# An antibody Fv against a Lentzea TrkA-N domain-containing protein

## The starting interface

The starting design was an antibody Fv modelled against a TrkA-N domain-containing protein from Lentzea, where it lay across a helix, the loop leading into it and a neighboring strand. All structures and effects described here are computational predictions, and none was checked by experiment.

Target sequence: MTDHILVIGYGDTGRCAVNAVLAAQPDARLTVLDIDLFAVVEAMANGASAILGDGRDRCALDEAAIDAADRVIVAVPDDLAAFLITRAVRPYNPDAVIVVVIREAENHALFLSSDATSVHIRHPDELT

Starting design: VH: EVTLKESGPALVKPTQTLTLTCTFSGFSLSTPGVVAGWIRQPPGKALEWLANILSNDQKAYNPSLKNRLTISKDTSKNQVVLTMTNMDPVDTATYYCARFESRIRMVWGQGTMVTVSS VL: DIQMTQSPSSLSASVGDRVTITCLASEDIYERLAWYQQKPGKAPKLLIYAYNKLDSGVPSRFSGSGSGTDYTLTISSLQPEDFATYYCQQTLRTPLTFGGGTKVEIK

Folding the sequences together gives this model.
């Protein structure tokens, strides 16, 4: 079975996540969801499936096939947006592995109520 | 060489539906990451974005005109089509088709003037 | 929706003058801004994309600057062929709104 992986946010963190997924699971079905038109254009030009939309929006999540996703990676740069996206995603897919990447360690407590599977802190110095 | 050519009627009566076609040459609308769209400019007035369509068929419309606009593409003819219902004299404008190029640049057609008059 | 406010709406200048045109966005557009030049009867011509990158073949007297919500097009020494209307456009997300335009006229 091919894993369906949804990456929400295709900035520096999202691009790293996409690359890491493809290195570990080259046969995975990968979809990018981003509100930024040119992030979506870049993802498509690099061979990924991509949807233009807001990760908090029901219609955008449906278009990204949220109900079929095995893993959701929330990689947006704003930690409050990441929290709101995580809360929007879980009702549509109770079984998905939801991995959230946050920037500020003090925001980790927000995610205690979010039903994320794991929260990963990415410090600014970790950009490659 | 990539070119964009708008075609459609020069004159439309009020309440009629306008259909404009943009034909691409030297480039395929099937190319991943392509965005095509429409902009208009009433005589002596500012540019107004109308709609665009992405290579994955996602569409976006100017919210003030949303109920009047439909954008579609026909990849076999390499064409993008705009339909605008219930035309009014205030819709008199030059209509341009455009394509986003890599690195977020837009390439424009020469435009087609559409007059809405009795 | 992101509103773009362009100023001035018109200006008069002489050949050789330094001309500055400002574009203000209603929210941060993260440098997703383009500048266009339009002459009467012609389609707009791209000058600058990604706020400060000159398009191929555009003279170096044109430059773009800014950040956040505030962006500027500068023509360092105005030439006769530069008398035109200039537009900014935000390219972050739909609707891809334009500024109201700036007409640069001969003084």
């Amino acid at each position: 079975m091919t894993d369906h992986i949804l990456v929400i946010g295709y900035g520096d963190t999202g691009r790293c996540a996409v690359n890491a997924v493809l290195a570990a699971q080259p046969d995975a079905r990968l979809t990018v969801l981003d509100i930024d038109l040119f992030a979506v254009v870049e993802a498509m030009a690099n061979g990924a499936s991509a949807i233009l939309g807001d990760g908090r929006d029901r219609c955008a999540l449906d278009e990204a096939a949220i109900d079929a996703a095995d893993r959701v990676i929330v990689a947006v740069p704003d930690d409050l947006a990441a929290f709101l996206i995580t809360r929007a995603v879980r009702p549509y897919n109770p079984d998905a592995v939801i991995v959230v990447v946050i920037r500020e360690a003090e925001n980790h407590a927000l995610f205690l109520s979010s039903d994320a599977t794991s929260v990963h802190i990415r410090h600014p110095d970790e950009l490659t | 060489e990539v070119t964009l050519k708008e075609s459609g009627p020069a004159l439309v009566k009020p309440t009629q539906t306008l259909t404009l076609t943009c034909t691409f040459s030297g480039f395929s609308l099937s190319t991943p990451g392509v965005v095509a769209g429409w902009i208009r400019q009433p005589p002596g007035k500012a540019l107004e974005w109308l709609a665009n369509i992405l290579s994955n068929d996602q569409k976006a419309y100017n919210p003030s005109l949303k109920n009047r606009l439909t954008i579609s593409k026909d990849t076999s003819k390499n064409q993008v089509v705009l339909t605008m219902t219930n035309m009014d004299p205030v819709d008199t404008a030059t209509y341009y088709c455009a394509r986003f190029e890599s690195r977020i640049r837009m390439v424009w057609g020469q435009g087609t003037m559409v007059t809405v008059s009795s | 929706d992101i509103q773009m406010t362009q100023s001035p709406s018109s200006l008069s200048a002489s050949v050789g003058d330094r001309v500055t045109i400002t574009c203000l966005a209603s929210e941060d557009i993260y440098e997703r801004l383009a500048w266009y030049q339009q002459k009467p009867g012609k389609a707009p011509k791209l000058l600058i994309y990604a706020y400060n990158k000159l398009d191929s073949g555009v003279p170096s007297r044109f430059s773009g600057s800014g950040s956040g919500t505030d962006y500027t097009l500068t023509i360092s020494s105005l030439q006769p062929e530069d008398f035109a209307t200039y537009y900014c456009q935000q390219t972050l997300r739909t609707p891809l709104t334009f500024g109201g335009g700036t007409k640069v006229e001969i003084k």

Binder residues carry H: or L: for the heavy or light chain, while target residues have no prefix. Numbering is sequential along each chain.

On the helix, H:F100 and L:L96 packed against L37, H:I104 against F38, and H:P32 and H:N56 against M44. Along the strand, H:L54 met L52, and H:N56 hydrogen-bonded to the A50 backbone. H:Q58 lay against I51, L52 and E63, with hydrogen bonds to the L52 backbone and to E63. At the loop, L:R93 touched I35 and L:R32 formed a salt bridge with D36, while L:L92 contacted D36 and shared a backbone hydrogen bond with L37.

## CDR-H2 and CDR-H3

The mutant H:Q58E/H:I104Y was predicted to bind far more weakly than the starting design. No reliable pose emerged, so only the old contacts offer clues. Glutamate lacks glutamine's side-chain hydrogen-bond donor and would put a negative charge near E63, although the larger tyrosine may also have crowded F38.

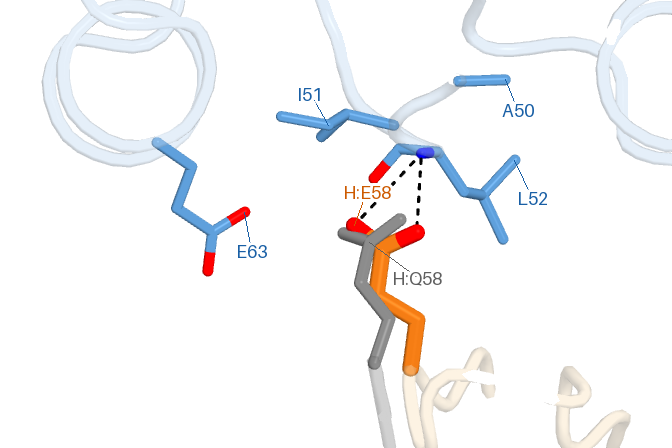
H:Q58E beside target A50, I51, L52 and E63, with the old side chain in gray, the new one in orange and target residues in blue. Each close-up shows one of several predicted models, with close polar atoms joined by dashes; the text counts only contacts that most of the models share.

H:M106E gave a predicted gain and became the best design so far. Neither side chain held a steady target contact, so the effect was presumably indirect. Elsewhere, H:V35 gained packing against L37 and V41, and H:N52 against L37, while H:I104 left F38 and L:L92 lost its contacts with D36 and L37.

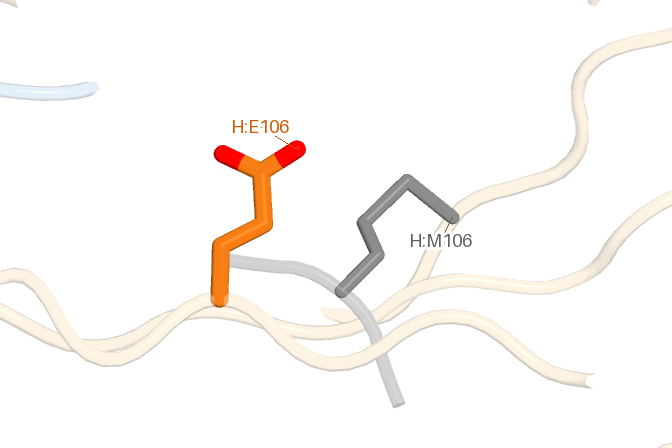
H:M106E, with no target residue near enough to be drawn.

## The helix and the adjoining loop

H:E101D/L:R93Y, made on that new background, was computed to be unfavorable. Tyrosine contacted I35 as arginine had, and either acid at H:101 only grazed the helix. However, H:V35 and H:N52 lost L37 and H:F100 lost V41, which may have outweighed new packing between L:R32 and D36.

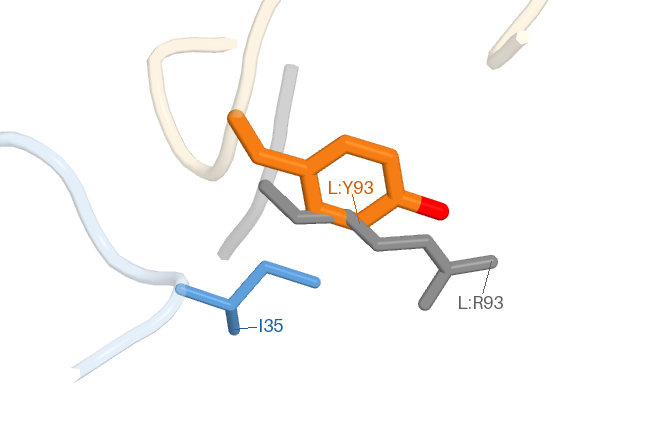
L:R93Y next to target I35.

For H:L54I/L:L96N, the predicted effect was negative. Isoleucine kept leucine's contacts with L37 and L52 and added M44, whereas asparagine at L:96 gave up the contact that leucine now made with F38. Removing a nonpolar partner from that aromatic ring is a plausible cost, but the two mutations were not separated.

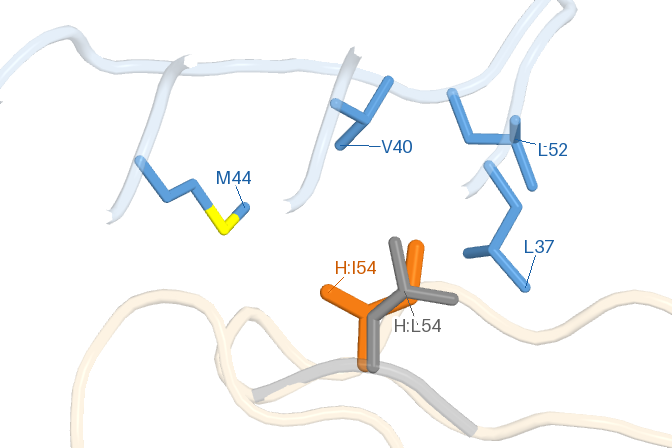
H:L54I among target L37, V40, M44 and L52.

H:S102P/L:D55Q left predicted binding about the same and was not kept. Proline settled against V41, E42 and A45, which serine had only brushed, but H:F100 lost L37, perhaps cancelling any benefit. Neither residue at L:55 engaged the target steadily.

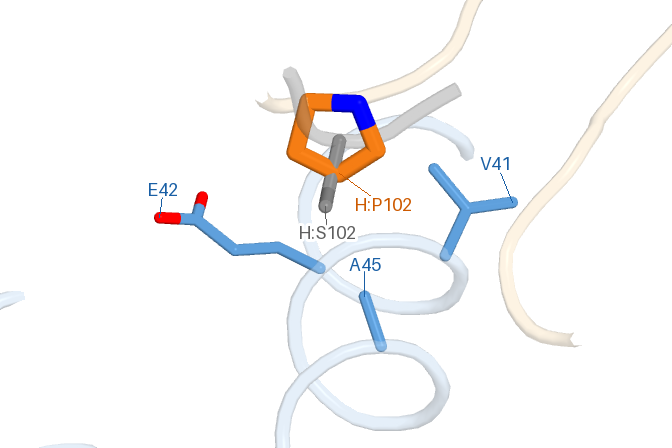
H:S102P beside target V41, E42 and A45.

H:N56Y/H:F100W produced a large predicted loss, and the Fv could not be placed with confidence. H:N56 had touched M44 and bonded to the A50 backbone, while H:F100 had fitted against L37, F38 and V41. Both replacements were bulkier, suggesting that at least one site lacked room or that the asparagine's hydrogen bond was needed.

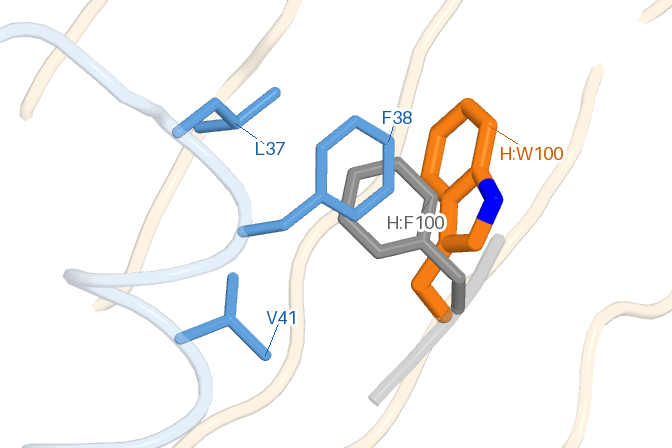
H:F100W laid onto the earlier design's pose, with target L37, F38 and V41.

H:G33Y/L:R93M was predicted to diminish binding. Tyrosine packed against M44 and A45, where glycine had made little contact, and methionine preserved the contact with I35. H:Q58 gained a bond to the A50 backbone, but H:L54 exchanged L37 and L52 for V40 and V41, and H:F100 lost L37. The added ring may have made its contacts by displacing neighboring ones.

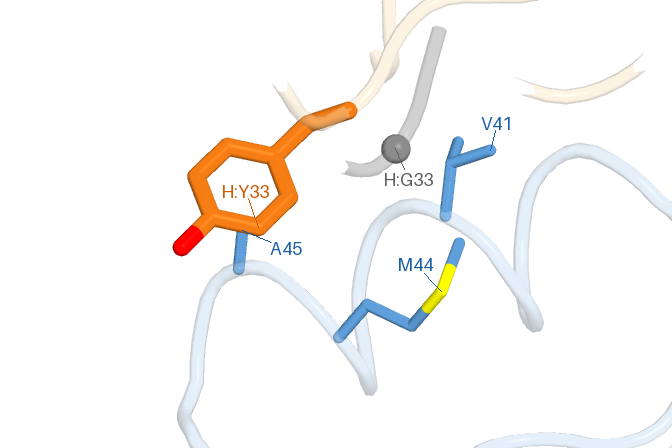
H:G33Y with target V41, M44 and A45.

## The strand and the CDR-L3 contacts

H:Q58L/L:R93W was computed to be strongly unfavorable and yielded no dependable pose. A leucine side chain cannot reproduce glutamine's hydrogen bonds to the L52 backbone and E63, which could account for the result. Tryptophan might also have fitted poorly beside I35.

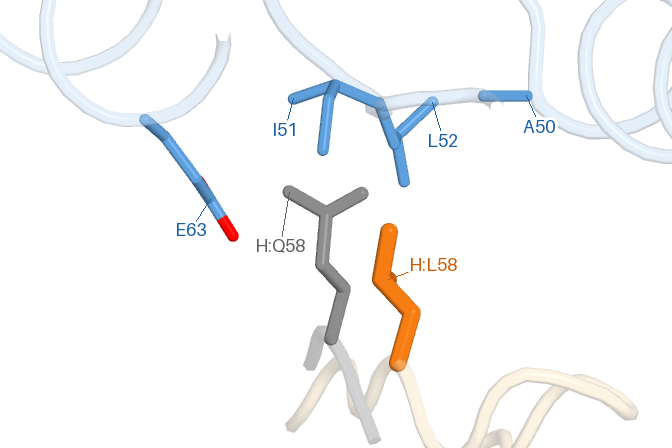
H:Q58L near target A50, I51, L52 and E63.

H:L54V alone caused a large predicted loss. The shorter valine touched M44 in place of L37 and L52. H:Q58 gained a bond to the A50 backbone but stopped packing against L52, and H:F100 lost V41. Since both side chains are hydrophobic, this single mutation suggests that leucine's reach and shape mattered between the helix and the strand.

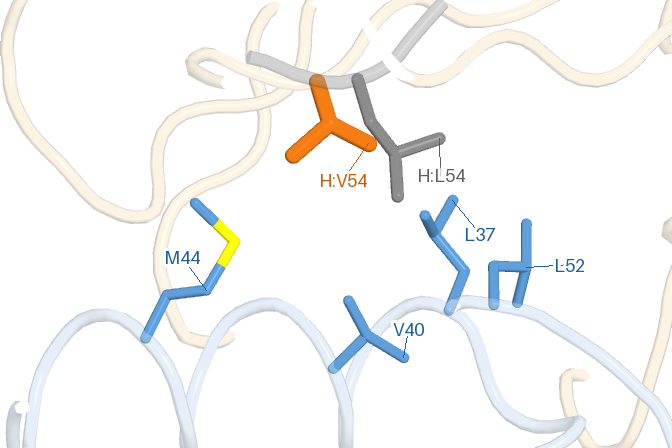
H:L54V among target L37, V40, M44 and L52.

H:L54A/L:T91S was predicted to bind much more weakly, and its placement was uncertain. Both mutations trimmed side chains that had rested on hydrophobic residues, H:L54 on L37 and L52, and L:T91 on F38. The result was consistent with a need for reach at H:54, although losing the threonine methyl group may have contributed.

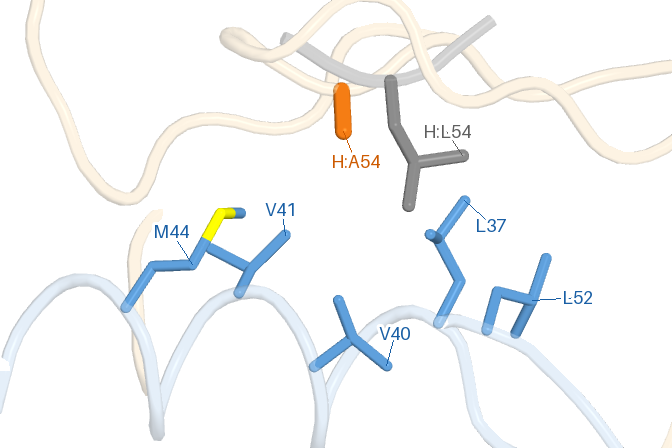
H:L54A with target L37, V40, V41, M44 and L52.

## Around D36, F38 and V41

H:I104R/L:R32K was predicted to boost binding, and both mutations joined H:M106E in the best design so far. Arginine reached F38, which isoleucine no longer contacted, and lysine packed against D36 while retaining the salt bridge. The H:R103 backbone also gained a hydrogen bond to E42, though H:F100 lost L37 and V41. Long, positively charged side chains plausibly suit an aromatic ring flanked by acids, but neither mutation can be credited alone.

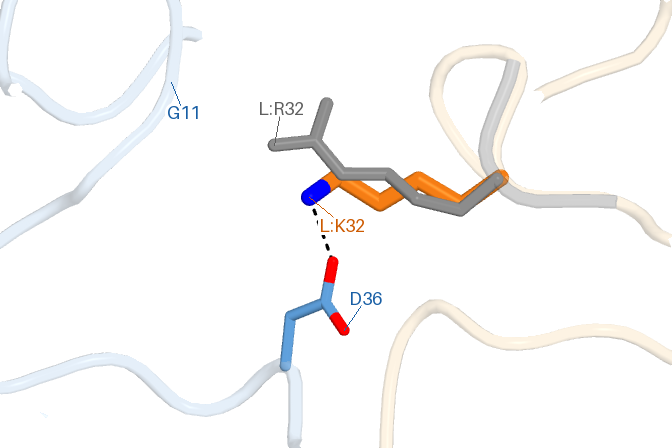
L:R32K beside target G11 and D36.

The predicted effect of H:R104S/L:Y30F was negative. Phenylalanine retained tyrosine's packing against P77 and D78, but serine did not reach F38, and the bond from H:R103 to E42 disappeared. These changes point toward the loss of arginine, without excluding a role for the tyrosine hydroxyl.

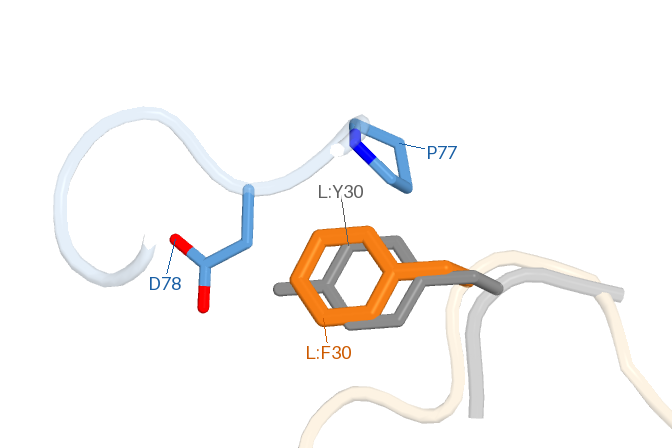
L:Y30F next to target P77 and D78.

H:V35A/H:E101G was predicted to bind more tightly and was carried forward. Alanine only grazed V41, where valine had packed against both L37 and V41, and glycine remained as marginal to V41 and E42 as glutamate had been. Nearby, H:L54 gained V40 and M44 and H:F100 recovered L37, while H:Q58 lost its bond to E63. Smaller residues may have let the helix settle against these larger hydrophobic groups, and removing an acid near E42 may have eased repulsion.

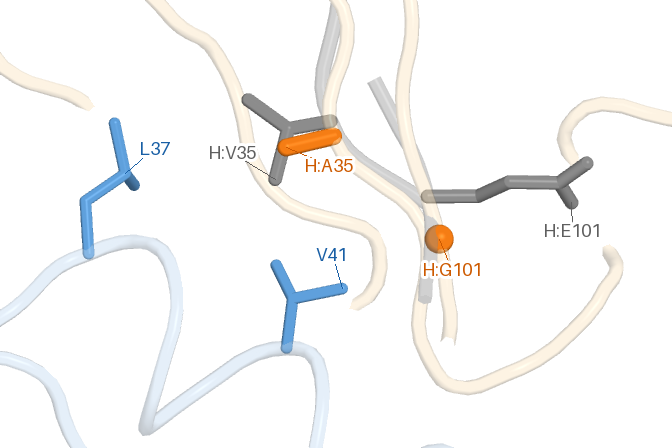
H:V35A/H:E101G with target L37 and V41.

## CDR-H2 and the partners of F38

With H:Q58L/H:R104M, predicted binding fell sharply relative to the best design so far. Leucine kept I51 but lost both the packing and the hydrogen bond with L52, and methionine made no lasting contact with F38. Hydrogen bonds from H:S102 and H:R103 to E42 also vanished, as did the contact of L:Y30 with P77. New packing of H:L54 against V41 and H:S102 against E42 apparently could not compensate.

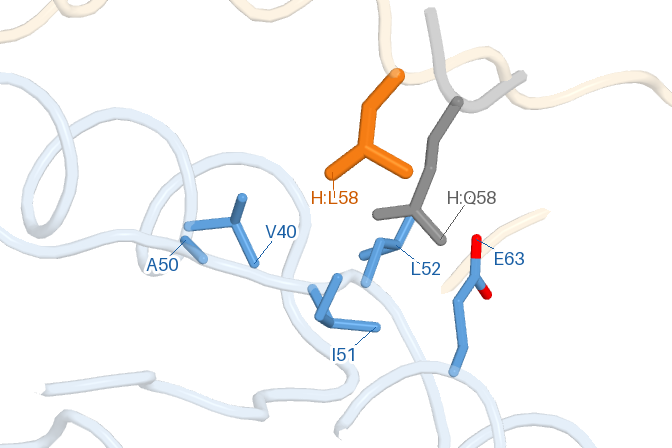
H:Q58L beside target V40, A50, I51, L52 and E63.

H:L54S/L:T91S was computed to be highly unfavorable, leaving no trustworthy model of the complex. A small polar serine would be a poor substitute for leucine against L37, V40 and M44. The accompanying change beside F38 again prevented a clean attribution.

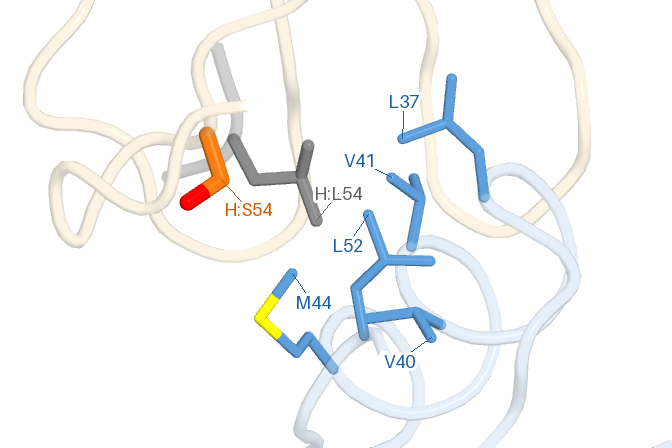
H:L54S laid onto the earlier design's pose, with target L37, V40, V41, M44 and L52.

## The rim of the interface

H:P32V/L:Y30L was predicted to be roughly neutral and was not adopted. Valine packed against M44, which proline had only skimmed, while leucine kept just a faint contact with P77 in place of tyrosine's packing against P77 and D78. The changes may have offset each other, or both may have mattered little.

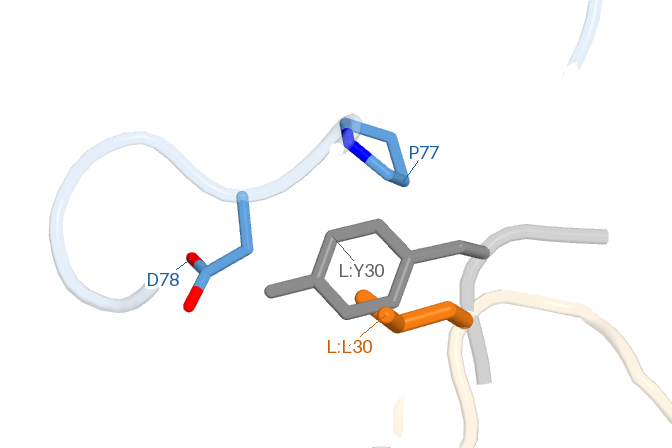
L:Y30L near target P77 and D78.

H:R103G/L:N52D made no appreciable difference to predicted binding and was likewise left out. Glycine preserved the hydrogen bond to E42, which used the binder's backbone and so did not require the arginine side chain. Position L:52 had no steady contact before or after, and H:Q58 regained its bond to E63.

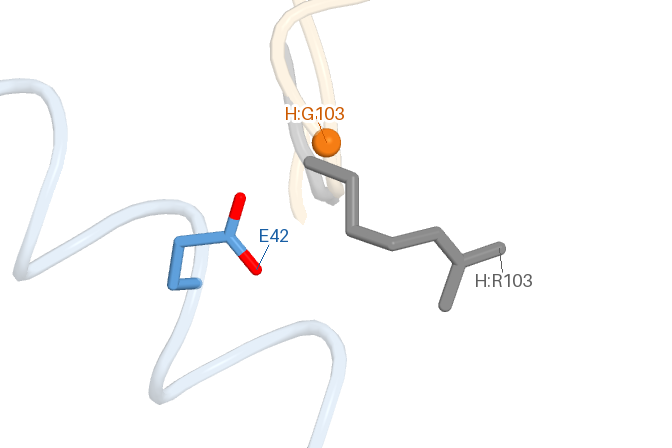
H:R103G beside target E42.

## What the target favors

The best design overall was H:V35A/H:E101G/H:I104R/H:M106E/L:R32K. It showed a large predicted gain over the start, with a confidently modelled interface.

Final design: VH: EVTLKESGPALVKPTQTLTLTCTFSGFSLSTPGVAAGWIRQPPGKALEWLANILSNDQKAYNPSLKNRLTISKDTSKNQVVLTMTNMDPVDTATYYCARFGSRRREVWGQGTMVTVSS VL: DIQMTQSPSSLSASVGDRVTITCLASEDIYEKLAWYQQKPGKAPKLLIYAYNKLDSGVPSRFSGSGSGTDYTLTISSLQPEDFATYYCQQTLRTPLTFGGGTKVEIK

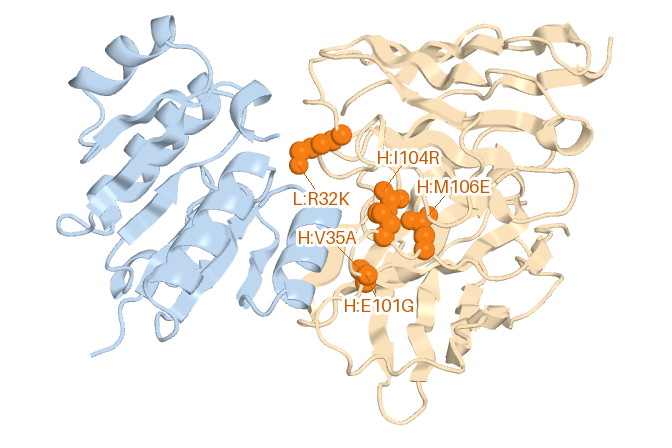
The whole final complex, with the target in pale blue, the binder in pale orange and side chains that differ from the start as orange spheres.

The predictions favor a binder that covers the hydrophobic face of the helix: leucine at H:54 against L37, V40 and M44, phenylalanine at H:100 against L37, F38 and V41, and H:R104, L:T91 and L:L96 around F38. Around this core they favor polar partners, namely amides at H:56 and H:58 for the A50 and L52 backbone, a positive charge at L:32 for D36, and hydrogen bonds from CDR-H3 to E42. The bond to E63 appeared dispensable. Small residues at H:35 and H:101 were favored as a pair, and glutamate at H:106 helped without a steady contact.

The clearest thing to avoid is shortening H:L54. Paired mutations also argue, less directly, against replacing H:Q58 or H:R104, making L:96 polar, or adding bulk at H:33, H:56 or H:100. Extra contacts at the edge of the helix brought no predicted gain in mutants that also lost packing against L37.